# Antibody Fv substitutions against a Methylosinus phosphopantetheine-binding protein

The target is a phosphopantetheine-binding protein from Methylosinus.

Target sequence: MADDPQEKAKLVEEIIEVIAAEGMVDRTKVTPDATIESLDLKSVDIVMILTALEEKFNVYIPMDGSLQDAKTVEALIGAIAEYVMKEREKQ

Starting Fv, numbered sequentially along each chain: VH: QVQLQQSGPELVRPGASVKMSCKASGYTFTSFYMHWVKQRPGQALEWIGMIDPKSGGTTLNQKFRGKATLNVDKSSNTAYMQLSSLTSEDSAVYYCARFRGKHDYWGQGTTLTVSS VL: DIQMTQSPASLSASVGETVTITCRASENIIFRLTWYQQKQGKSPQLLVYNLFILREGVPSRFSGSGSGTQFSLKINSLQPEDFGGYFCQHASLDSATFGGGTKLEVK

Computed backbone of the complex, before any changes:
């Protein structure tokens, strides 16, 4: 379950939609090498995005370990998706 | 409606042990960590530790290792904390809490008085 | 573990004044910084979560701000009900740390 590539791909797509909506970013600009800076996301945007993800997926997102170490938006999205999959297994 | 209902006040002698409880309702008890917090009169909040009600696994603040022991009873949705070798420094209000963003919940507190 | 240093420890102010309480973290905090209000004899009450998001029902005269390791709670135009204790908190998955607290008293 936590390692289901189809579920992870779906979650990644949903997370990108939230980033685009909350950050007012063109979804096509969320590329594999995008960064918080390249998308012009400010700290307010990041907090609003993460808050929206918690509400959408009904999870409590920790911002430590691999989540804090992410250097690209793709890496951050991937870490969040994996965390959401793990939280779903506990249910 | 999420509620954390704590046991009543305790008056105990130095050197004794005490066990206090925190009964959870209104949510799935095993899905969320339970935290314990100490507050001496007029003092800051101190985090004691947390317990995962599903596994029974705990993490304690270094200051409370050997002092506090955390347990749960899943059948009654109740978390317990035992404090041992009590001294006057243990006199405080003790809270149980669930930390979850905007759905943050605290018990009403249990007052412990350690008196000769 | 991240340590939180809160200042000032106590603060006297009059109704109508604006005050700022600060917390400094020993490491960067991206997201999980919380502010509580605590009236004497009561359990803590959530004011601000996720750095600067007000809990529903909290008056807009409260605001959280900051990033990195420096965070502030600002109270504009103090009201009589605002006097009491204030604490910041950082929580990780399996631990939490509180600031030392600020006692806000009427001058």
């Amino acid at each position: 379950m936590a390692d289901d590539p189809q579920e992870k791909a779906k979650l990644v797509e949903e997370i990108i939609e939230v980033i685009a909506a909350e950050g007012m970013v063109d979804r096509t600009k969320v590329t594999p090498d995008a960064t918080i800076e390249s998308l012009d996301l400010k700290s307010v945007d990041i907090v609003m995005i993460l808050t929206a993800l918690e509400e959408k997926f009904n999870v409590y997102i920790p911002m430590d370990g691999s989540l804090q170490d992410a250097k690209t938006v793709e890496a951050l999205i991937g870490a969040i998706a994996e965390y959401v999959m793990k939280e779903r297994e506990k249910q | 409606q999420v509620q954390l209902q704590q046991s009543g006040p305790e008056l105990v002698r130095p050197g004794a042990s005490v066990k206090m409880s925190c009964k959870a309702s209104g949510y799935t008890f095993t899905s969320f960590y339970m935290h314990w917090v100490k507050q001496r009169p007029g003092q800051a909040l101190e985090w004691i530790g947390m317990i995962d009600p599903k596994s029974g696994g705990t993490t304690l603040n270094q200051k409370f290792r050997g002092k506090a022991t955390l347990n749960v009873d899943k059948s009654s949705n109740t978390a317990y904390m035992q404090l041992s070798s009590l001294t006057s420094e243990d006199s405080a209000v003790y809270y149980c809490a669930r930390f979850r963003g905007k759905h943050d919940y605290w018990g009403q507190g249990t007052t412990l008085t350690v008196s000769s | 573990d991240i340590q939180m240093t809160q200042s000032p420890a106590s603060l006297s102010a009059s109704v109508g004044e604006t005050v700022t309480i600060t917390c400094r973290a020993s490491e960067n905090i991206i997201f999980r910084l919380t502010w509580y209000q605590q009236k004497q004899g009561k359990s803590p009450q959530l004011l601000v979560y996720n750095l600067f998001i007000l809990r529903e029902g909290v008056p807009s005269r409260f605001s959280g701000s900051g990033s990195g390791t420096q965070f502030s709670l600002k109270i504009n135009s103090l009201q009589p009900e605002d006097f009491g204790g204030y604490f910041c908190q950082h929580a990780s998955l399996d631990s939490a740390t509180f600031g030392g607290g600020t006692k806000l008293e009427v001058k």

All structures and outcomes here come from computational prediction rather than measurement, so real binding may differ.

## Design 1: VL Phe52→Leu

VL Phe52, in CDR-L2, rests against Val44 and Val47 on a target helix. Replacing it with leucine is predicted to be tolerated, and the parent sequence stays as it is. Leucine reaches the same valines, which suggests that this greasy patch does not need an aromatic ring.

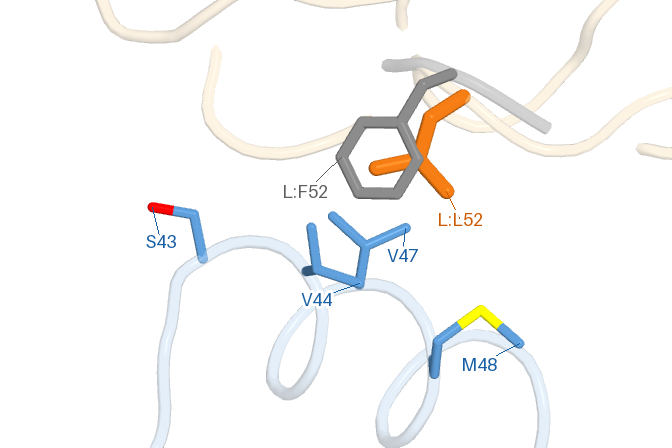
VL Phe52→Leu beside target Val44 and Val47, with the old side chain gray, the new one orange and target residues blue. These views use one predicted model apiece and draw its polar contacts as dashes; the description keeps to bonds found in a majority of the models.

## Design 2: VL Ser92→Asp

VL Ser92, in CDR-L3, only grazes target Tyr60. With aspartate, predicted binding is essentially unchanged, so serine stays. The new side chain brushes target Tyr60 and Pro62, neither of which offers a complementary charge.

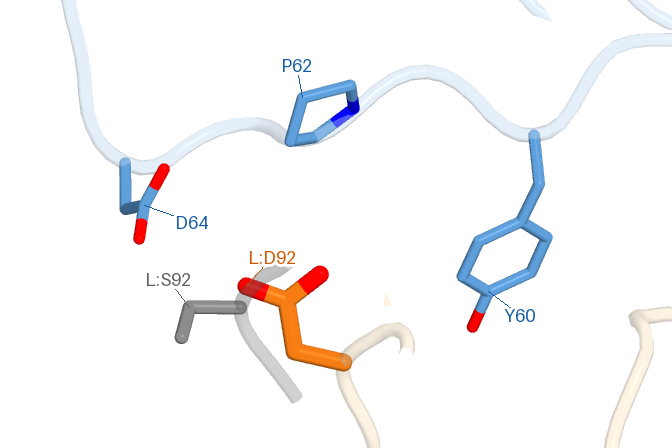
VL Ser92→Asp near target Tyr60, Pro62 and Asp64.

## Design 3: VH Lys54→Arg

VH Lys54, in CDR-H2, hydrogen-bonds to the backbone of target Lys90. Arginine is predicted to bind about equally well and is not adopted. It keeps the bond and also leans against that residue, but either basic side chain apparently does the job.

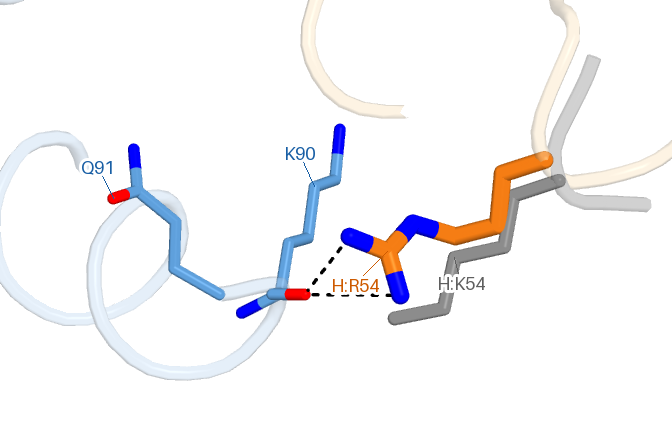
VH Lys54→Arg beside target Lys90 and Gln91.

## Design 4: VL Ile30→Thr

VL Ile30, in CDR-L1, lies against target Met63 and Gln68. Threonine is predicted to be tolerated, with no gain to carry forward. The smaller residue has no lasting target contact, VL Phe31 loses touch with target Glu54, and VL Arg32 loses its hydrogen bond to target Tyr60. These contacts seem to contribute little.

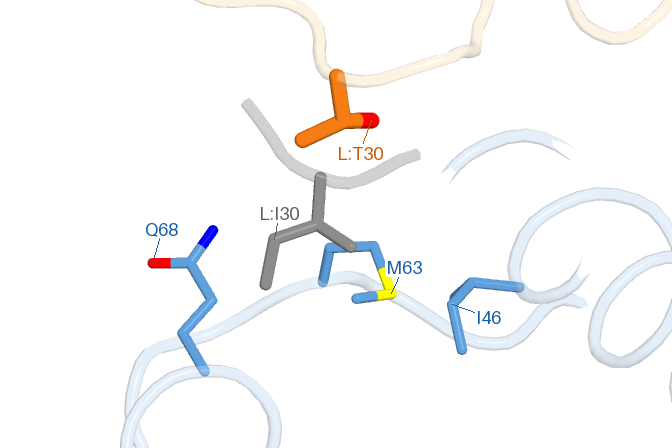
VL Ile30→Thr near target Met63 and Gln68.

## Design 5: VL Ile30→Phe + VL Phe52→Tyr + VL Leu93→Glu

In the parent sequence, VL Ile30 touches target Met63 and Gln68, VL Phe52 covers target Val44 and Val47, and VL Leu93 in CDR-L3 skims target Pro62. The combination is predicted to be advantageous and becomes the parent sequence.

VL Phe30 keeps isoleucine's partners, while VL Tyr52 retains the valines and adds a hydrogen bond to target Ser43. VL Glu93 settles against target Tyr60. Elsewhere, VH His103 gains a hydrogen bond to target Glu55, and VL Phe31 loses contact with target Glu54. The added interactions plausibly help, but no single substitution can take the credit.

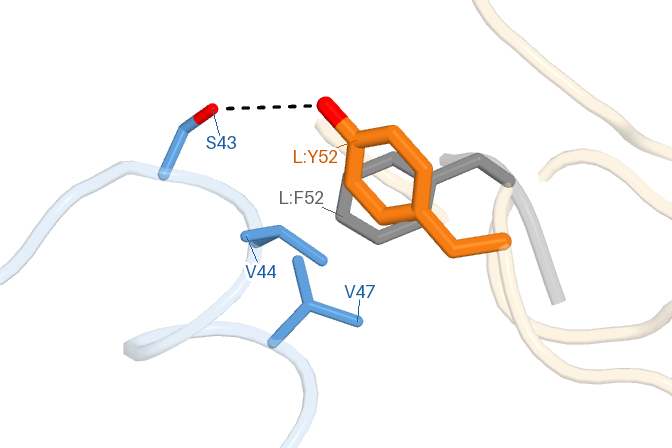
VL Phe52→Tyr beside target Ser43, Val44 and Val47.

## Design 6: VL Arg32→Trp

VL Arg32, in CDR-L1, forms a salt bridge with target Glu54, packs against and hydrogen-bonds to target Tyr60, and bonds to the backbone of target Ile61. Tryptophan is predicted to be severely damaging and is dropped. The complex has no reliable modelled arrangement, so new contacts cannot be described. A rigid, neutral ring probably cannot replace a flexible cation that links a helix to the adjoining loop.

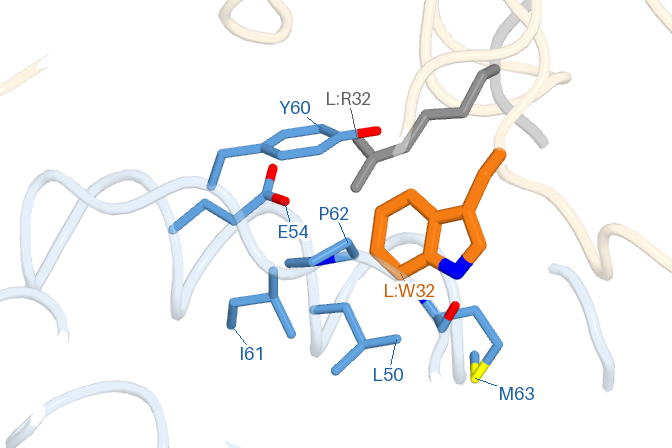
VL Arg32→Trp near target Glu54, Tyr60 and Ile61.

## Design 7: VL Phe31→Tyr + VL Arg32→Trp + VL Ile53→Tyr

VL Phe31, in CDR-L1, sits on target Val47, Leu50 and Met63. VL Arg32 holds target Glu54, Tyr60 and Ile61, and VL Ile53 in CDR-L2 touches target Met48 and Thr51. Predicted binding is far weaker, and the parent sequence stands. Again the binder's placement is uncertain. VL Arg32→Trp does this on its own, so the result says little about either tyrosine.

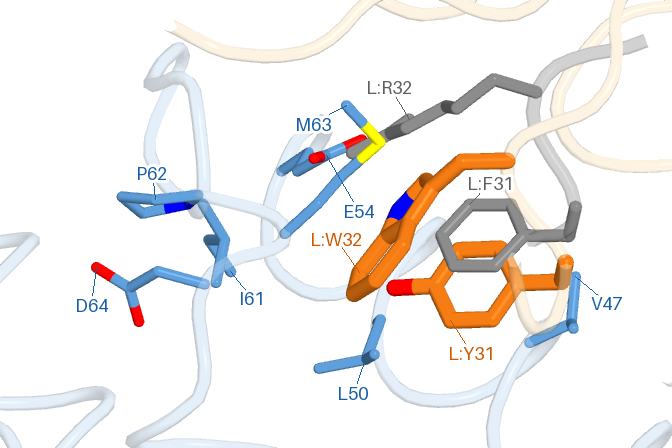
VL Phe31→Tyr + VL Arg32→Trp near target Val47, Leu50, Glu54 and Met63.

## Design 8: VL Ile53→Tyr

Here the only residue replaced is VL Ile53, which lies on target Met48 and Thr51. This design is predicted to bind worse, so isoleucine stays. Tyrosine touches the same residues, leaving the loss unexplained by contacts. A compact aliphatic side chain may simply fit this helix face better.

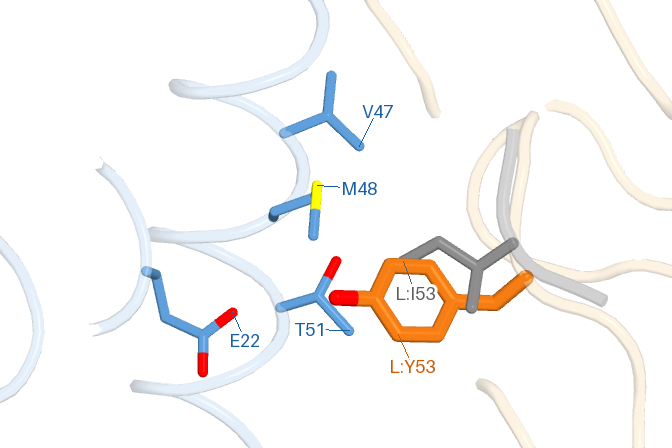
VL Ile53→Tyr beside target Met48 and Thr51.

## Design 9: VL Arg32→Glu

This substitution reverses the charge of VL Arg32, the partner of target Glu54, Tyr60 and Ile61. It is predicted to be damaging and is not kept.

Glutamate gives up those interactions and lies against target Met63 and Asp64, close to the latter's negative charge. VL Phe30 slips from target Met63 to Asp64 and Gly65, and VL Phe31 picks up target Ser43. The hydrogen bonds from VH Lys54 and VH His103 also disappear. The lost salt bridge and charge repulsion likely shift the whole interface.

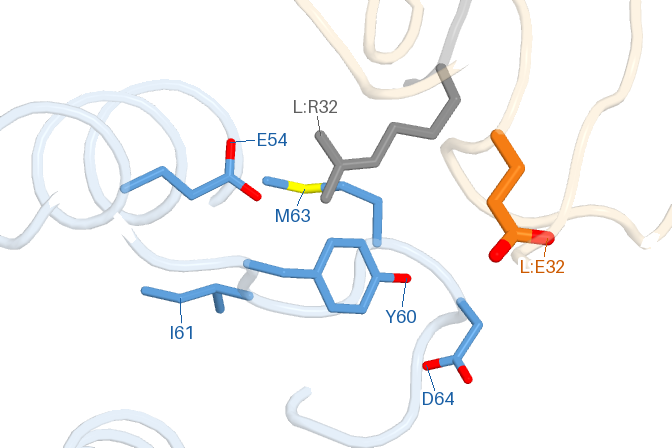
VL Arg32→Glu near target Glu54, Met63 and Asp64.

## Design 10: VH Tyr33→Asn

VH Tyr33, in CDR-H1, has no persistent contact with the target. With asparagine, predicted binding is stronger, and this becomes the parent sequence. Asparagine has no stable target contact either, so any explanation is speculative. Removing the ring might let the neighbouring loops settle differently.

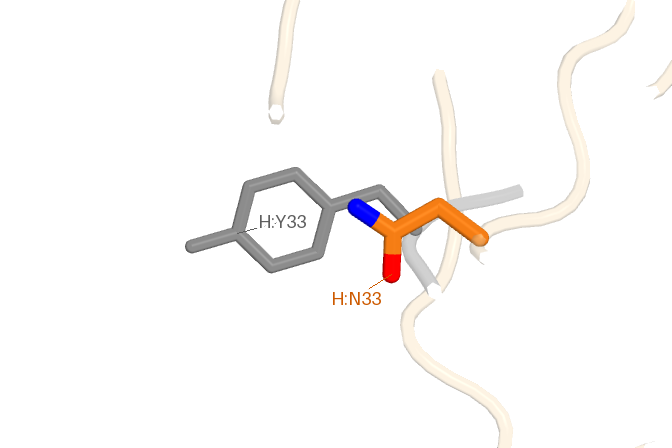
VH Tyr33→Asn, with no target residue close enough to be drawn.

## Design 11: VL Tyr52→Leu

VL Tyr52 covers target Val44 and Val47 and hydrogen-bonds to target Ser43. Leucine is predicted to be tolerated, but tyrosine remains. The valine contacts survive while the hydrogen bond goes, as do the contacts of VH Arg100 with target Val59 and VL Phe30 with target Gln68. Covering the valines seems to matter more than bonding to the serine.

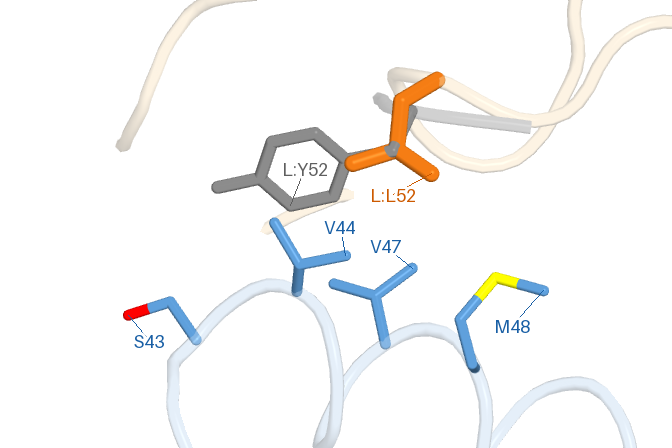
VL Tyr52→Leu beside target Ser43, Val44 and Val47.

## Design 12: VH Gly101→Asn

VH Gly101, in CDR-H3, has no side chain and no regular target contact. The design with asparagine is predicted to bind better and takes over as the parent sequence.

The new amide hydrogen-bonds to target Glu54, which also pairs with VL Arg32. Nearby, VH Arg100 switches its hydrogen bond from the backbone of target Asn58 to the side chain, and VH Lys102 stops packing against target Glu55. The gain probably comes from giving the Glu54 carboxylate another donor, though replacing glycine may also steady the loop.

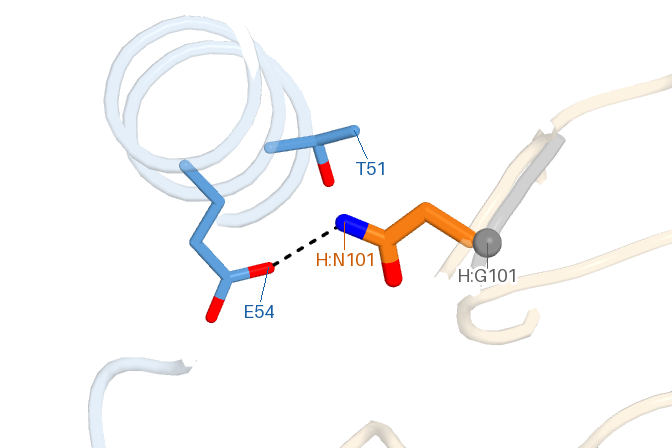
VH Gly101→Asn beside target Thr51 and Glu54.

## Design 13: VH Arg100→Met

VH Arg100, in CDR-H3, hydrogen-bonds to target Asn58. Methionine leaves predicted binding about the same and is not carried forward. It loses the bond and makes only glancing contact with target Val59 and Tyr60, so neither the charge nor that bond appears essential.

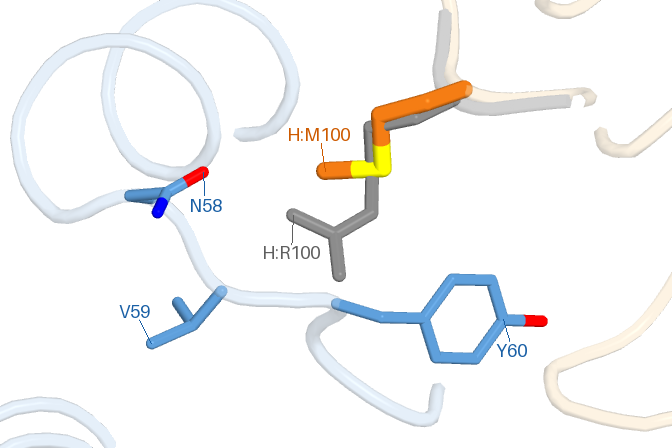
VH Arg100→Met near target Asn58, Val59 and Tyr60.

## Design 14: VH His103→Trp + VL Arg32→Gln + VL Asn50→Tyr

VH His103, in CDR-H3, packs against and hydrogen-bonds to target Glu55. VL Arg32 engages target Glu54, Tyr60 and Ile61, and VL Asn50 in CDR-L2 hydrogen-bonds to target Thr51. Together the substitutions are predicted to be highly damaging, and none is kept.

VH Trp103 has no consistent target contact, and VL Gln32 moves to target Met63 and Asp64. VL Tyr50 bonds to target Glu54 and touches Met63. VL Phe30 trades target Met63 and Gln68 for Asp64, while VL Phe31 loses target Leu50. New packing of VH Phe99 on target Tyr60 and VH Asn101 on target Glu54 does not compensate. Losing the arginine is a likely contributor, given designs 6 and 9, but the other substitutions may share the blame.

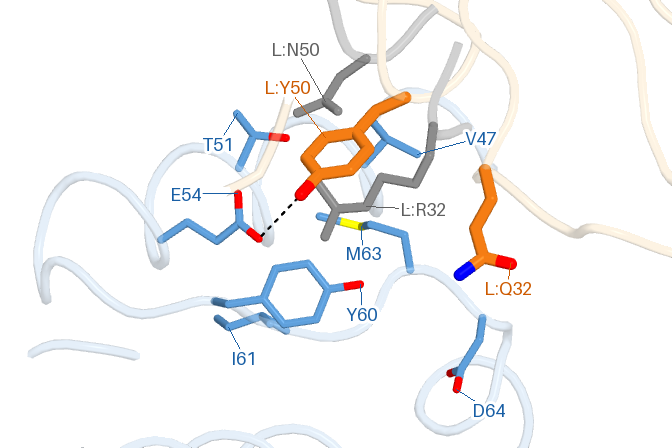
VL Asn50→Tyr + VL Arg32→Gln near target Thr51, Glu54, Met63 and Asp64.

## Design 15: VL Tyr52→Met

VL Tyr52 still contacts target Ser43, Val44 and Val47. Methionine is predicted to be tolerated, leaving the parent sequence unchanged. It forgoes the hydrogen bond, keeps the valines and reaches target Met48. This fits a patch that accepts hydrophobic side chains of varied shape.

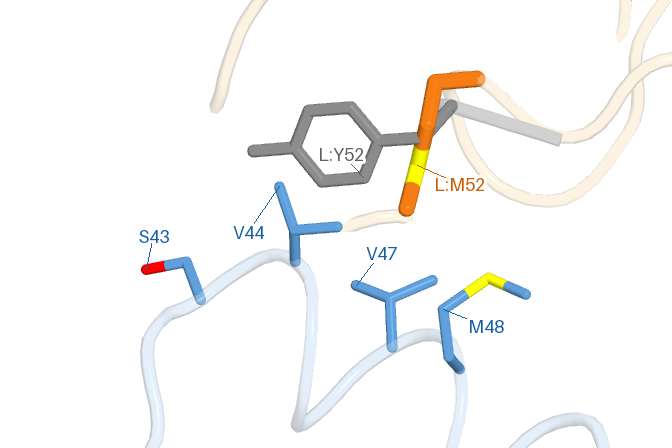
VL Tyr52→Met beside target Val44, Val47 and Met48.

## Design 16: VH Arg100→Tyr

The parent sequence has VH Arg100 bonded to target Asn58. Tyrosine is predicted to bind comparably, so arginine is retained. Tyrosine hydrogen-bonds to the backbone of target Glu54 and Val59 and rests on the latter, while VL Glu93 comes near the like-charged target Glu87. Gains and losses may cancel, or, as methionine also suggests, this position may just be permissive.

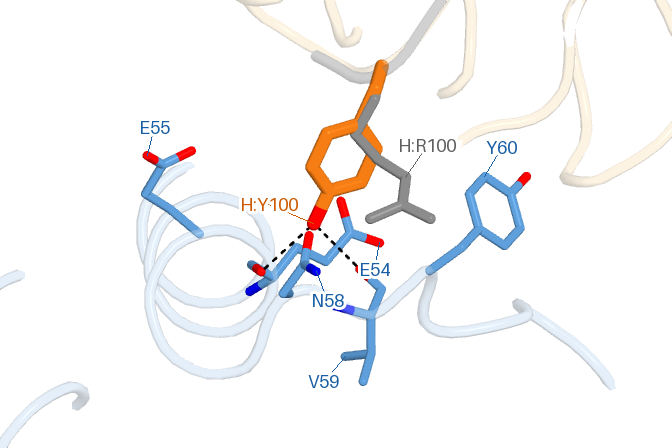
VH Arg100→Tyr near target Glu54, Asn58 and Val59.

## The best design and what the target wants

Design 12 is the best overall, carrying VH Tyr33→Asn + VH Gly101→Asn + VL Ile30→Phe + VL Phe52→Tyr + VL Leu93→Glu. It is predicted to bind far better than the starting Fv, with a confidently modelled interface.

Final sequence: VH: QVQLQQSGPELVRPGASVKMSCKASGYTFTSFNMHWVKQRPGQALEWIGMIDPKSGGTTLNQKFRGKATLNVDKSSNTAYMQLSSLTSEDSAVYYCARFRNKHDYWGQGTTLTVSS VL: DIQMTQSPASLSASVGETVTITCRASENIFFRLTWYQQKQGKSPQLLVYNLYILREGVPSRFSGSGSGTQFSLKINSLQPEDFGGYFCQHASEDSATFGGGTKLEVK

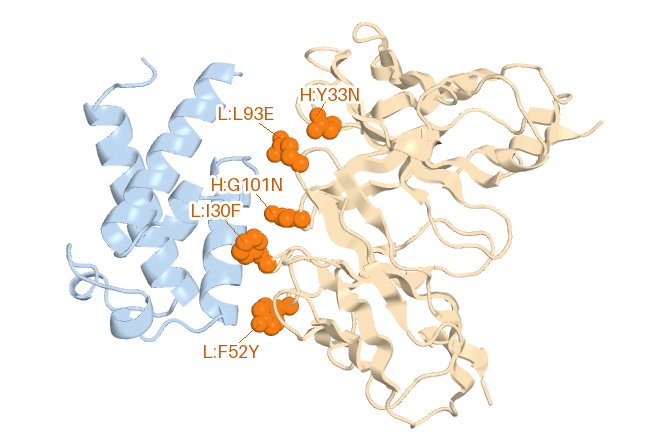
The final complex, with the target pale blue, the binder pale orange and side chains that differ from the start as orange spheres.

Above all, the predictions favor positive charge and hydrogen-bond donors around target Glu54. VL Arg32 supplies the salt bridge while holding target Tyr60 and Ile61, and VH Asn101 adds a neutral donor. VH His103 and VL Asn50 bond to target Glu55 and Thr51, although neither is tested alone.

The neighbouring nonpolar surface suits hydrophobic side chains: VL Phe31 on target Val47, Leu50 and Met63, VL Ile53 on target Met48, and phenylalanine, tyrosine, leucine or methionine at VL 52 over target Val44 and Val47. VL Phe30 and VL Glu93 are favored only as part of a combination, and VH Asn33 is favored without an evident contact. VH 54, VH 100 and VL 92 accept the alternatives tried.

The predictions argue against tyrosine at VL 53 and against giving up VL Arg32, whether for a bulky ring or for an acid facing this acidic part of the target.